User: I have a nanobody modelled against a target protein, and I want to learn from changes to it. Here are the two sequences.
Target: MTLRIAHKQIYYSDKYFEEHYEYRHVMVPRELSKQVPKTHLISEEEWRRLGIQQSLGWVHYMIHEPDLHILLFRRPLPKEQQK
Starting nanobody: EVQLQASGGGFVQPGGSLRLSCAASGSGFSSINVGWFRQAPGKEREFVSAISSDSGQRSYYADSVKGRFTISRDNSKNTVYLQMNSLRAEDTATYYCAPQRHPPLPSSPDYWGQGTQVTVSS

A model of the two together, with the target as the first chain:
């Protein structure tokens, strides 16, 4: 177990919440970020090919223009958790 | 460019409340999203809450504060507020506010400004 290559690994943020959605961002190594299309939001198949591992339902919902290596995800909250 | 300054910290007993203020100077306040972050000794800075500038004014919360903290903004006063209720010892930290490009993500400013200390102790 070594952390000296952590910047070459995929980082998953803690989740954060608003009324209808839960959110997280995922940081991929800059070498992998070159494979992220700049022209469209990527599908589940596409981000799984990048090595991102997260449960079903997460949607890449916005391109983060300042840093394309940061992928922004959201997923609807269950109705009983929505206020 | 807008500059933000946090204030309103203090000492409070567990279960107590405080309201922090994030006051803006410069121009463009009404067009920026604002986020609150905190850092406890020995820990990394973490996201607390954010509020968007859009007409819907969406409010975002970290899991650890959801239901206890409420973020709001008053564009006429160029100020964002963080109402902190039901405070716990783990909320003890220095609190910072900063502009955001997207509310859940921190901007990476070269300067965070001075924070405001919140201490929750029995």
């Amino acid at each position: 177990m070594t952390l000296r290559i952590a910047h070459k690994q995929i980082y998953y943020s803690d989740k954060y919440f608003e009324e209808h959605y839960e959110y997280r961002h995922v940081m991929v190594p800059r070498e992998l970020s070159k494979q992220v299309p700049k022209t469209h939001l990527i599908s589940e198949e596409e981000w799984r090919r990048l090595g991102i591992q997260q449960s079903l339902g997460w949607v890449h919902y916005m391109i983060h223009e300042p840093d394309l290596h940061i992928l922004l995800f959201r997923r609807p909250l269950p109705k009983e958790q929505q206020k | 460019e807008v500059q933000l300054q946090a204030s309103g910290g203090g000492f409070v007993q567990p279960g107590g409340s405080l309201r922090l203020s994030c006051a803006a100077s410069g121009s463009g306040f009404s067009s920026i999203n604002v986020g609150w972050f905190r850092q406890a000794p020995g820990k990394e800075r973490e996201f607390v809450s954010a509020i968007s500038s859009d007409s819907g004014q969406r409010s975002y919360y970290a899991d650890s504060v959801k239901g206890r903290f409420t973020i709001s903004r008053d564009n006429s006063k160029n100020t964002v507020y963080l109402q902190m209720n039901s405070l716990r010892a783990e909320d003890t930290a220095t609190y910072y506010c900063a502009p955001q490009r997207h509310p859940p993500l921190p901007s990476s400013p070269d300067y965070w400004g001075q924070g405001t200390q919140v201490t929750v102790s029995s």
What is the target, and where does the nanobody sit on it?

Expert: The target is a cyclin-dependent kinases regulatory subunit from Euteleostomi, the bony vertebrates. It is a small protein that binds cyclin-dependent kinases, the enzymes that drive the cell cycle. Residues are numbered sequentially along each chain shown, not by an antibody scheme.

The site is rich in aromatic side chains. Target strands supply Tyr16, Phe17, Glu18, Tyr23, His25, Ile70 and Leu72, while nearby loops add Tyr61, Met62, His64 and Pro66, among others. Glu18 puts a negative charge at one side of this mostly greasy surface.

In the starting model, the nanobody's framework covers part of the strand region: its Phe47 lies against target Tyr16, Tyr60 against Glu18 and Tyr23, and Asp63 and Lys66 against Phe17. The backbone of its Tyr61 hydrogen-bonds to the backbone of target Phe17. In the long CDR3 loop, His102 meets Met62, Pro104 meets Tyr16, and Leu105 reaches His64, Ile70 and Leu72. In CDR2, Arg58 sits near target Arg74, a like charge.

Structures and binding effects here are all computed; plausible as they may be, nothing has been measured.

User: Start with His102Tyr in CDR3. What does the histidine do, and what happens?

Expert: His102 rests on target Met62. With tyrosine there, predicted binding is unchanged, so the starting nanobody remains the best design so far. Tyr102 keeps Met62 and adds His64, but the binder's Leu105 gives up its own contact with His64. One contact seems simply to replace another, which may be why the substitution makes no difference.

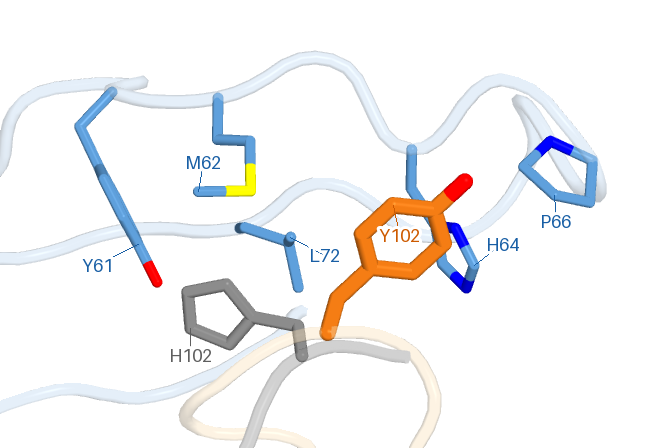
His102Tyr, with the old side chain in gray, the new one in orange and target residues, including Met62 and His64, in blue. These views use one predicted model apiece and draw its polar contacts as dashes; some don't hold up in repeat predictions, and the text doesn't count them.

User: Next, two substitutions together on the starting design: Ser59Trp in CDR2 and Pro104Met in CDR3.

Expert: Ser59 sits at the edge of the interface, only grazing target Phe17 and Glu18, while Pro104 lies against Tyr16. The pair is expected to reduce affinity, and the starting design stays in place. The model offers no reliable placement for this candidate, so new contacts can't be read. Tryptophan is far bulkier than serine and may not fit, but the pair alone can't say which substitution does the harm.

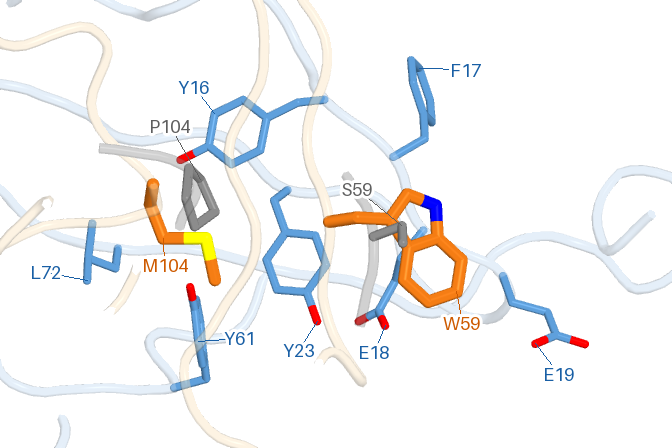
Ser59Trp and Pro104Met, with target residues including Tyr16, Phe17, Glu18 and Tyr23.

User: Then take Ser59Trp alone, with Pro104 left as it was.

Expert: This isolates the CDR2 position, where serine has only that light touch on Phe17 and Glu18. Predicted binding is again reduced, and the starting design is kept. The binder's placement is uncertain here too. The tryptophan is thus enough for a predicted loss by itself, probably because of its size. What Pro104Met contributes remains open.

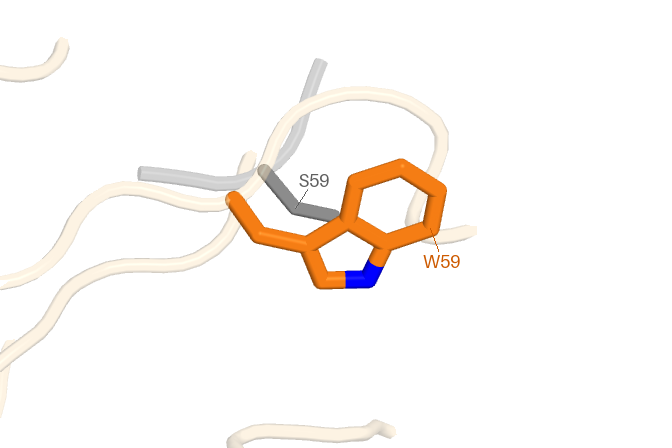
Ser59Trp, with no target residue close enough to be drawn.

User: What about the same position going the other way in size, Ser59Gly?

Expert: Glycine removes the serine side chain altogether, and with it whatever that side chain adds to the slight contact with Phe17 and Glu18. Predicted binding is improved, so this candidate becomes the best design so far. Gly59 still only skims those two target residues. The visible change is next door, where the binder's Arg58 now lies against Glu18. A likely reason is that a smaller neighbour leaves Arg58 freer to meet the opposite charge.

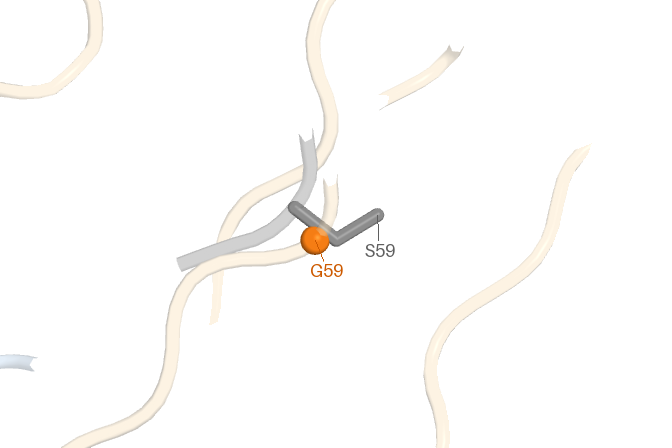
Ser59Gly, with no target residue close enough to be drawn.

User: On that design, try Gly59Val.

Expert: Valine puts a compact, branched, greasy side chain where glycine has none, at the same lightly touched spot near Phe17 and Glu18. A large predicted loss follows, and the Gly59 design stays the best so far. The model no longer places the binder with confidence. Since glycine was favored over serine here, the simplest inference is that there is little room for bulk.

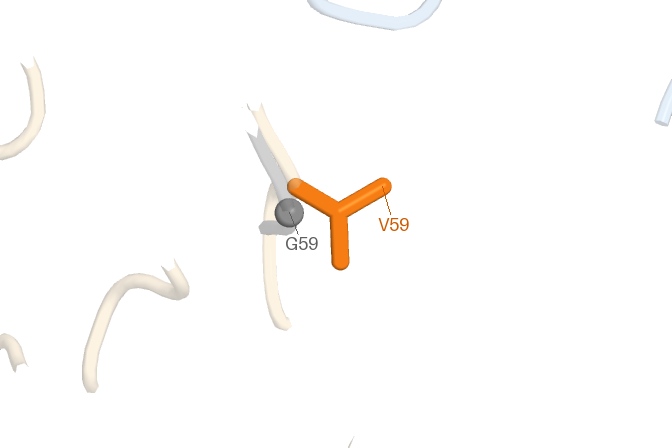
Gly59Val, with no target residue close enough to be drawn.

User: Now the neighbour, Arg58Asp.

Expert: In the best design so far, Arg58 packs against target Glu18 and forms a salt bridge with it. Aspartate reverses the charge. Predicted binding is greatly reduced, and the substitution is not carried forward. No dependable pose emerges. Two negative side chains facing each other should repel, which would fit the size of the loss.

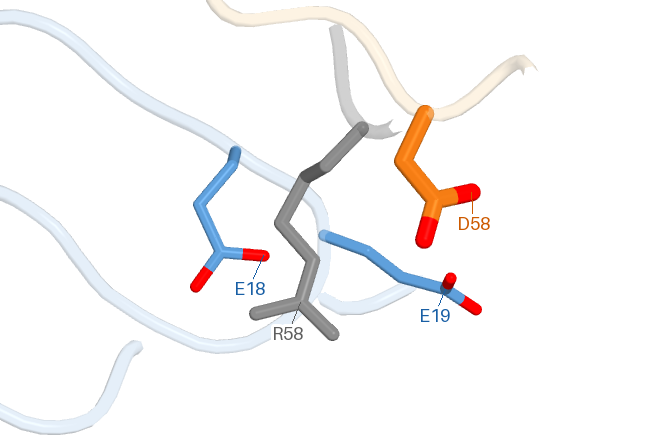
Arg58Asp laid onto the earlier design's pose, with target residues Glu18 and Glu19.

User: And Arg58Phe together with Pro106Thr in CDR3?

Expert: Arg58 holds the salt bridge to Glu18, and Pro106 packs on target Tyr16 and His25. Changing both is expected to reduce affinity sharply, so the best design so far stands. The model can't settle how this candidate binds. Phenylalanine has bulk but no charge to offer Glu18, a plausible part of the problem, though the share due to Pro106Thr can't be separated.

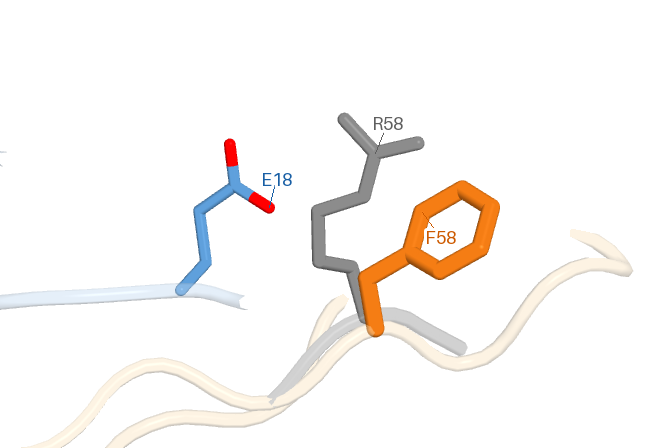
Arg58Phe laid onto the earlier design's pose, with target residue Glu18.

User: What does Ser52Arg do, elsewhere in CDR2?

Expert: Ser52 has no lasting contact with the target, so the substitution tests whether a long, charged side chain can find one. It doesn't: predicted binding is reduced, and Ser52 is retained. Arg52 makes no steady contact either, so the contacts don't explain the loss.

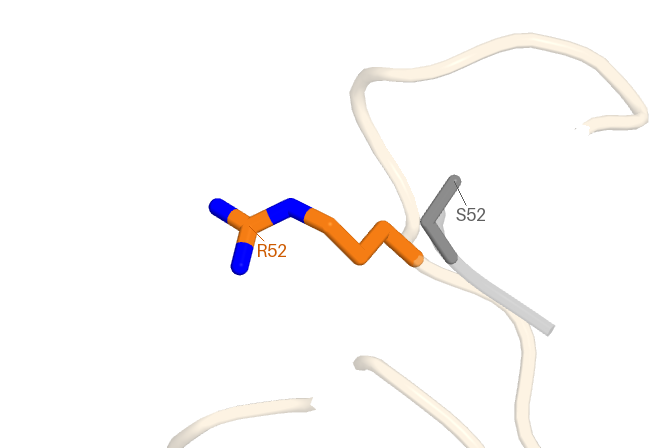
Ser52Arg, with no target residue close enough to be drawn.

User: Back to CDR3, with His102Phe and Pro104Asp together.

Expert: In the best design so far, His102 packs on target His64. Pro104 packs on Tyr16 and Tyr23, and its backbone hydrogen-bonds to Tyr16. The double substitution brings a large predicted loss and is left behind. The binder has no trustworthy placement. Aspartate puts a charge where proline met aromatic rings, a likely poor match, but nothing here separates its effect from that of Phe102.

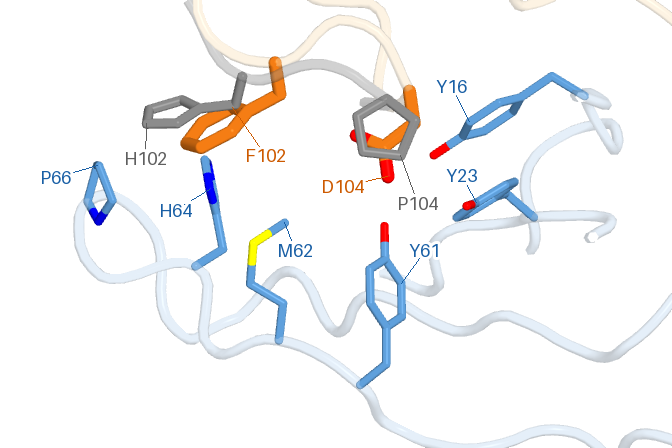
His102Phe and Pro104Asp laid onto the earlier design's pose, with target residues including Tyr16, Tyr23 and His64.

User: And His102Asn with Leu105Gln?

Expert: His102 again starts on His64, while Leu105 reaches His25, His64 and Leu72. With both replaced, predicted binding falls a long way, and the best design so far is unchanged. The pose is too uncertain to read. Glutamine is polar where leucine was greasy, so it probably suits this pocket of contacts less well, but the loss belongs to the pair.

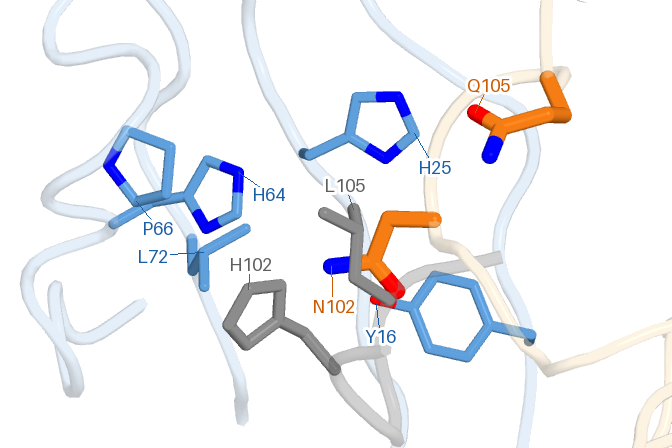
His102Asn and Leu105Gln laid onto the earlier design's pose, with target residues including His25, His64 and Leu72.

User: Could a different nitrogen-bearing side chain serve at position 58? Try Arg58His.

Expert: The arginine to be replaced packs on Glu18 and pairs with its charge. Histidine is shorter and, near neutral pH, mostly uncharged. A large predicted loss results, and Arg58 is kept. No reliable pose is found. The weaker charge probably makes histidine a poor stand-in for arginine beside Glu18.

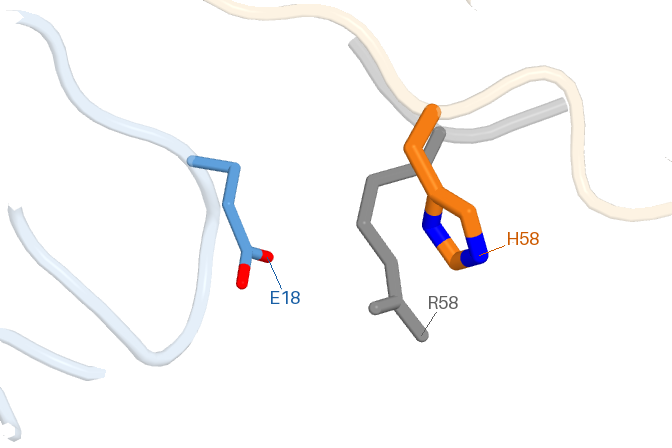
Arg58His, with target residue Glu18.

User: Return to position 59 with Gly59Leu.

Expert: Gly59 still only brushes Phe17 and Glu18. Leucine is greasy like valine, but larger and branched further from the backbone. Predicted binding is reduced, though less drastically than with valine, and glycine stays. The binder's position is again unclear. Like tryptophan and valine before it, leucine probably brings more bulk than this spot accepts.

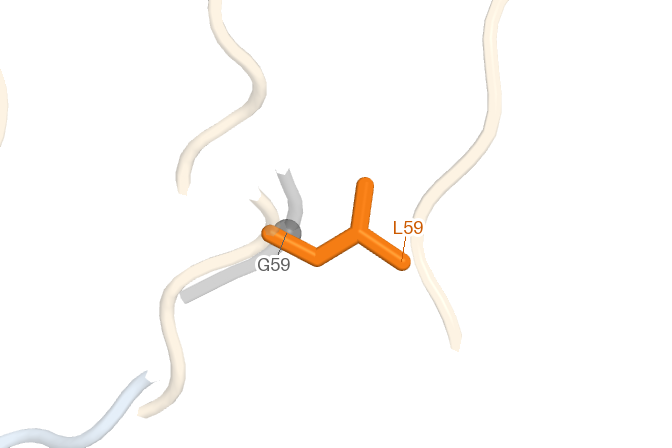
Gly59Leu, with no target residue close enough to be drawn.

User: What if Arg58Leu and His102Ser come together?

Expert: This takes away the arginine that pairs with Glu18 and the histidine that packs on His64. The combination is expected to reduce affinity severely, leaving the best design so far as it was. The model gives no clear view of the new contacts. Leucine can't replace arginine's charge and serine offers much less surface than histidine, so either may contribute.

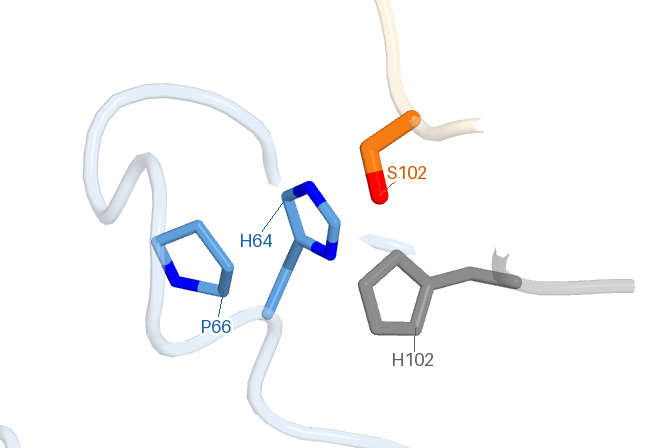
His102Ser laid onto the earlier design's pose, with target residues His64 and Pro66.

User: Another pair: Gly56Val in CDR2 and His102Trp in CDR3.

Expert: Gly56 has no steady contact with the target, and His102 packs on His64. Predicted binding is improved, and this candidate becomes the best design so far. Val56 still touches nothing lasting. Trp102 packs on Tyr16 and hydrogen-bonds to Tyr61, while the binder's Pro106 loses His25. A large aromatic side chain plausibly suits this aromatic surface, but the gain belongs to the pair, as neither substitution is tested alone on this background.

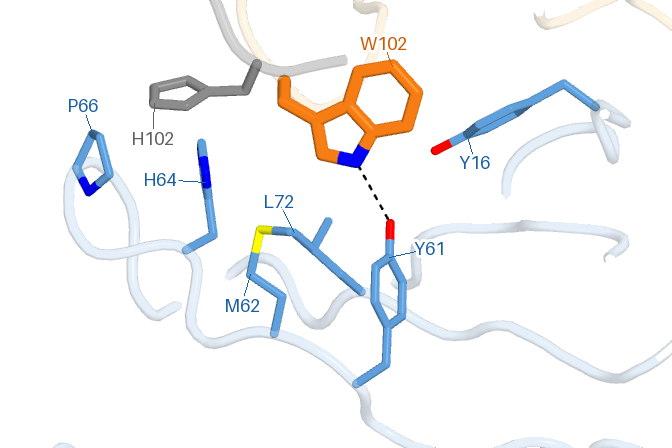
His102Trp, with target residues including Tyr16, Tyr61 and His64.

User: On the new best design, try Arg58Ile.

Expert: Arg58 still packs on Glu18. Isoleucine replaces it with a shorter, uncharged side chain. The result is a large predicted loss, and the substitution is dropped. The pose can't be trusted. The new tryptophan evidently doesn't make up for losing the arginine, probably because Glu18 is left without an opposite charge.

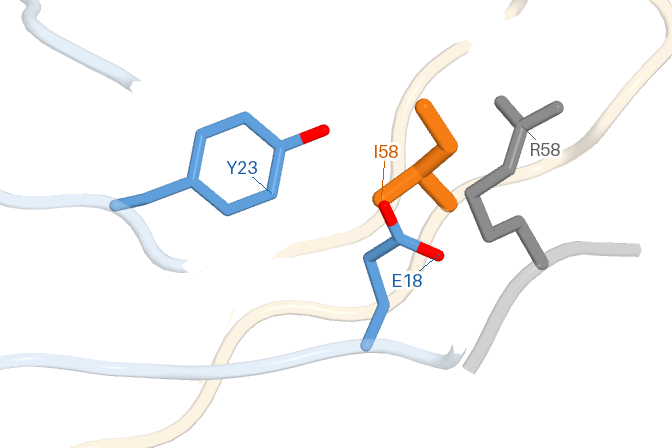
Arg58Ile, with target residues Glu18 and Tyr23.

User: Then Pro103Leu, in CDR3.

Expert: Pro103 packs on target His25, His64 and Leu72, so it has contacts to lose. Even so, predicted binding is improved, and this candidate is the new best design so far. Leu103 itself makes no steady contact. Leu105 gains Ile70, while Pro104 lets go of Tyr16. That mixed exchange doesn't fully explain the gain. Proline restricts the backbone more than leucine does, so a better-settled loop is possible.

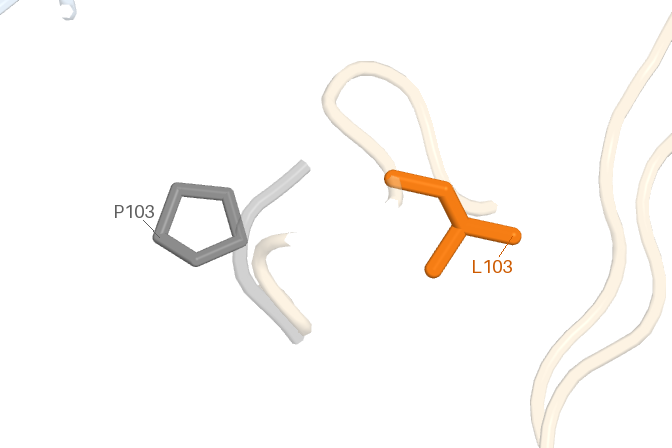
Pro103Leu, with the old binder laid onto the new pose and no target residue close enough to be drawn.

User: Now Pro104Leu and Pro106Tyr together.

Expert: Pro104 now packs on Tyr23 and Tyr61, and Pro106 on Tyr16. Replacing both prolines sharply reduces predicted binding, and the best design so far keeps them. No confident arrangement is available. Both new side chains can pack against aromatic rings, so greasiness alone is apparently not enough. Proline's rigidity may matter, but the pair doesn't show at which position.

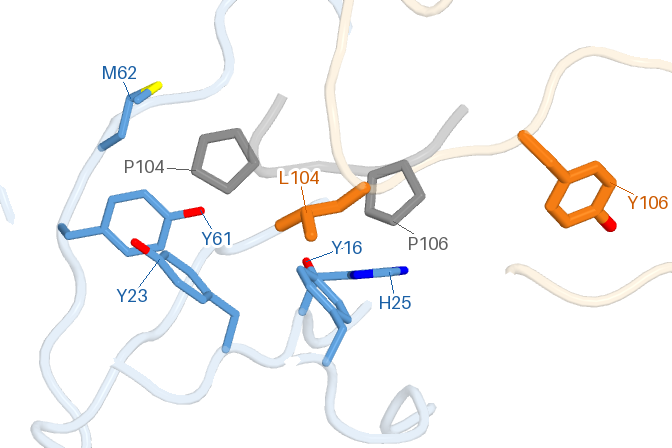
Pro104Leu and Pro106Tyr laid onto the earlier design's pose, with target residues including Tyr16, Tyr23 and Tyr61.

User: What does Arg58Leu do by itself?

Expert: Arg58 packs on Glu18 and holds its salt bridge in the best design so far. Leucine alone gives a large predicted loss, so arginine remains. Here the model does show a pose, but a different one: Leu58 lies against target Tyr12 and Gln53. Without a positive charge to pair with Glu18, the binder probably loses an important hold on the original site.

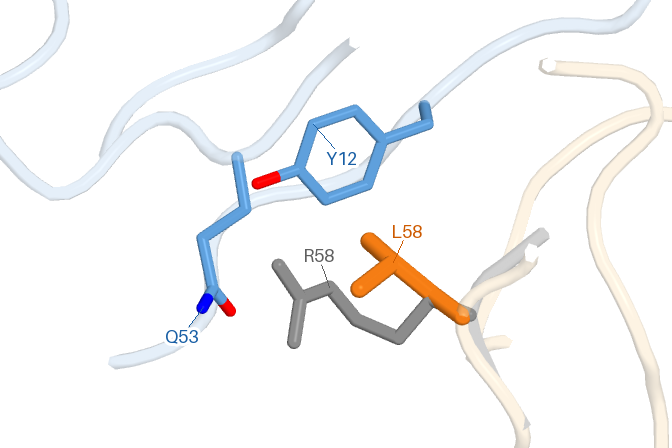
Arg58Leu, with the old binder laid onto the new pose and target residues Tyr12 and Gln53.

User: And Pro104Val alone?

Expert: Pro104 packs on Tyr23 and Tyr61. Valine is also greasy and not much different in size, yet predicted binding is greatly reduced, and Pro104 stays. The binder can't be placed reliably. This isolates position 104, and the likeliest difference is proline's ring, which stiffens the backbone as valine can't.

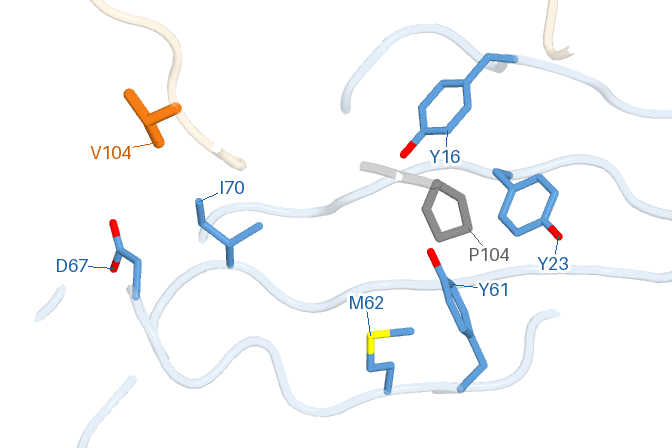
Pro104Val laid onto the earlier design's pose, with target residues including Tyr16, Tyr23 and Tyr61.

User: Which design is best overall, and what does its interface look like?

Expert: It is the one that carries Ser59Gly, Gly56Val, His102Trp and Pro103Leu, with a large predicted gain over the start.
Final nanobody: EVQLQASGGGFVQPGGSLRLSCAASGSGFSSINVGWFRQAPGKEREFVSAISSDSVQRGYYADSVKGRFTISRDNSKNTVYLQMNSLRAEDTATYYCAPQRWLPLPSSPDYWGQGTQVTVSS

Its modelled interface is moderately confident. Arg58 packs on Glu18 and forms a salt bridge with it. Trp102 now lies against His64 and Pro66, Pro104 against Tyr23 and Tyr61, Leu105 against His25, His64, Ile70 and Leu72, and Pro106 against Tyr16. The starting framework contacts remain.

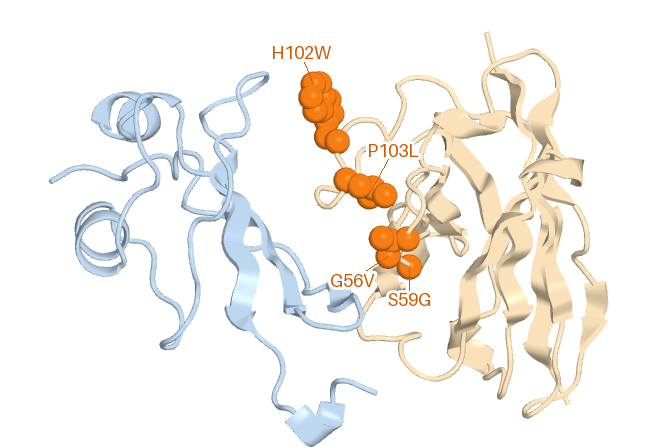
The whole final complex, target in pale blue and nanobody in pale orange, with the side chains that differ from the start as orange spheres.

User: So what does this target want from a binder?

Expert: The predictions favor a positive charge facing Glu18 above all. At position 58, aspartate, histidine, isoleucine and leucine each bring a large predicted loss alone, and phenylalanine does so within a pair. Lysine is untested. Beside it, position 59 should stay tiny: glycine is favored over serine, while tryptophan, valine and leucine are all disfavored.

In CDR3, the aromatic surface around Tyr16, Tyr23 and Tyr61 favors proline at 104. Valine alone fails there in the predictions, and methionine, aspartate and leucine appear only in losing pairs. Proline at 106 and leucine at 105 look worth keeping, but their replacements were also tested only in pairs. Leucine at 103 is favored over proline, even without a steady contact of its own.

Position 102 is less settled. Tryptophan arrives with a predicted gain, but alongside Gly56Val; tyrosine merely matches histidine, and phenylalanine, asparagine and serine appear only in losing pairs. A large aromatic is a reasonable choice, not a proven rule.

The things to avoid are negative or uncharged side chains opposite Glu18, bulk at 59, and arginine at 52. The framework contacts on Tyr16, Phe17, Glu18 and Tyr23 are never varied, so their importance remains an open question.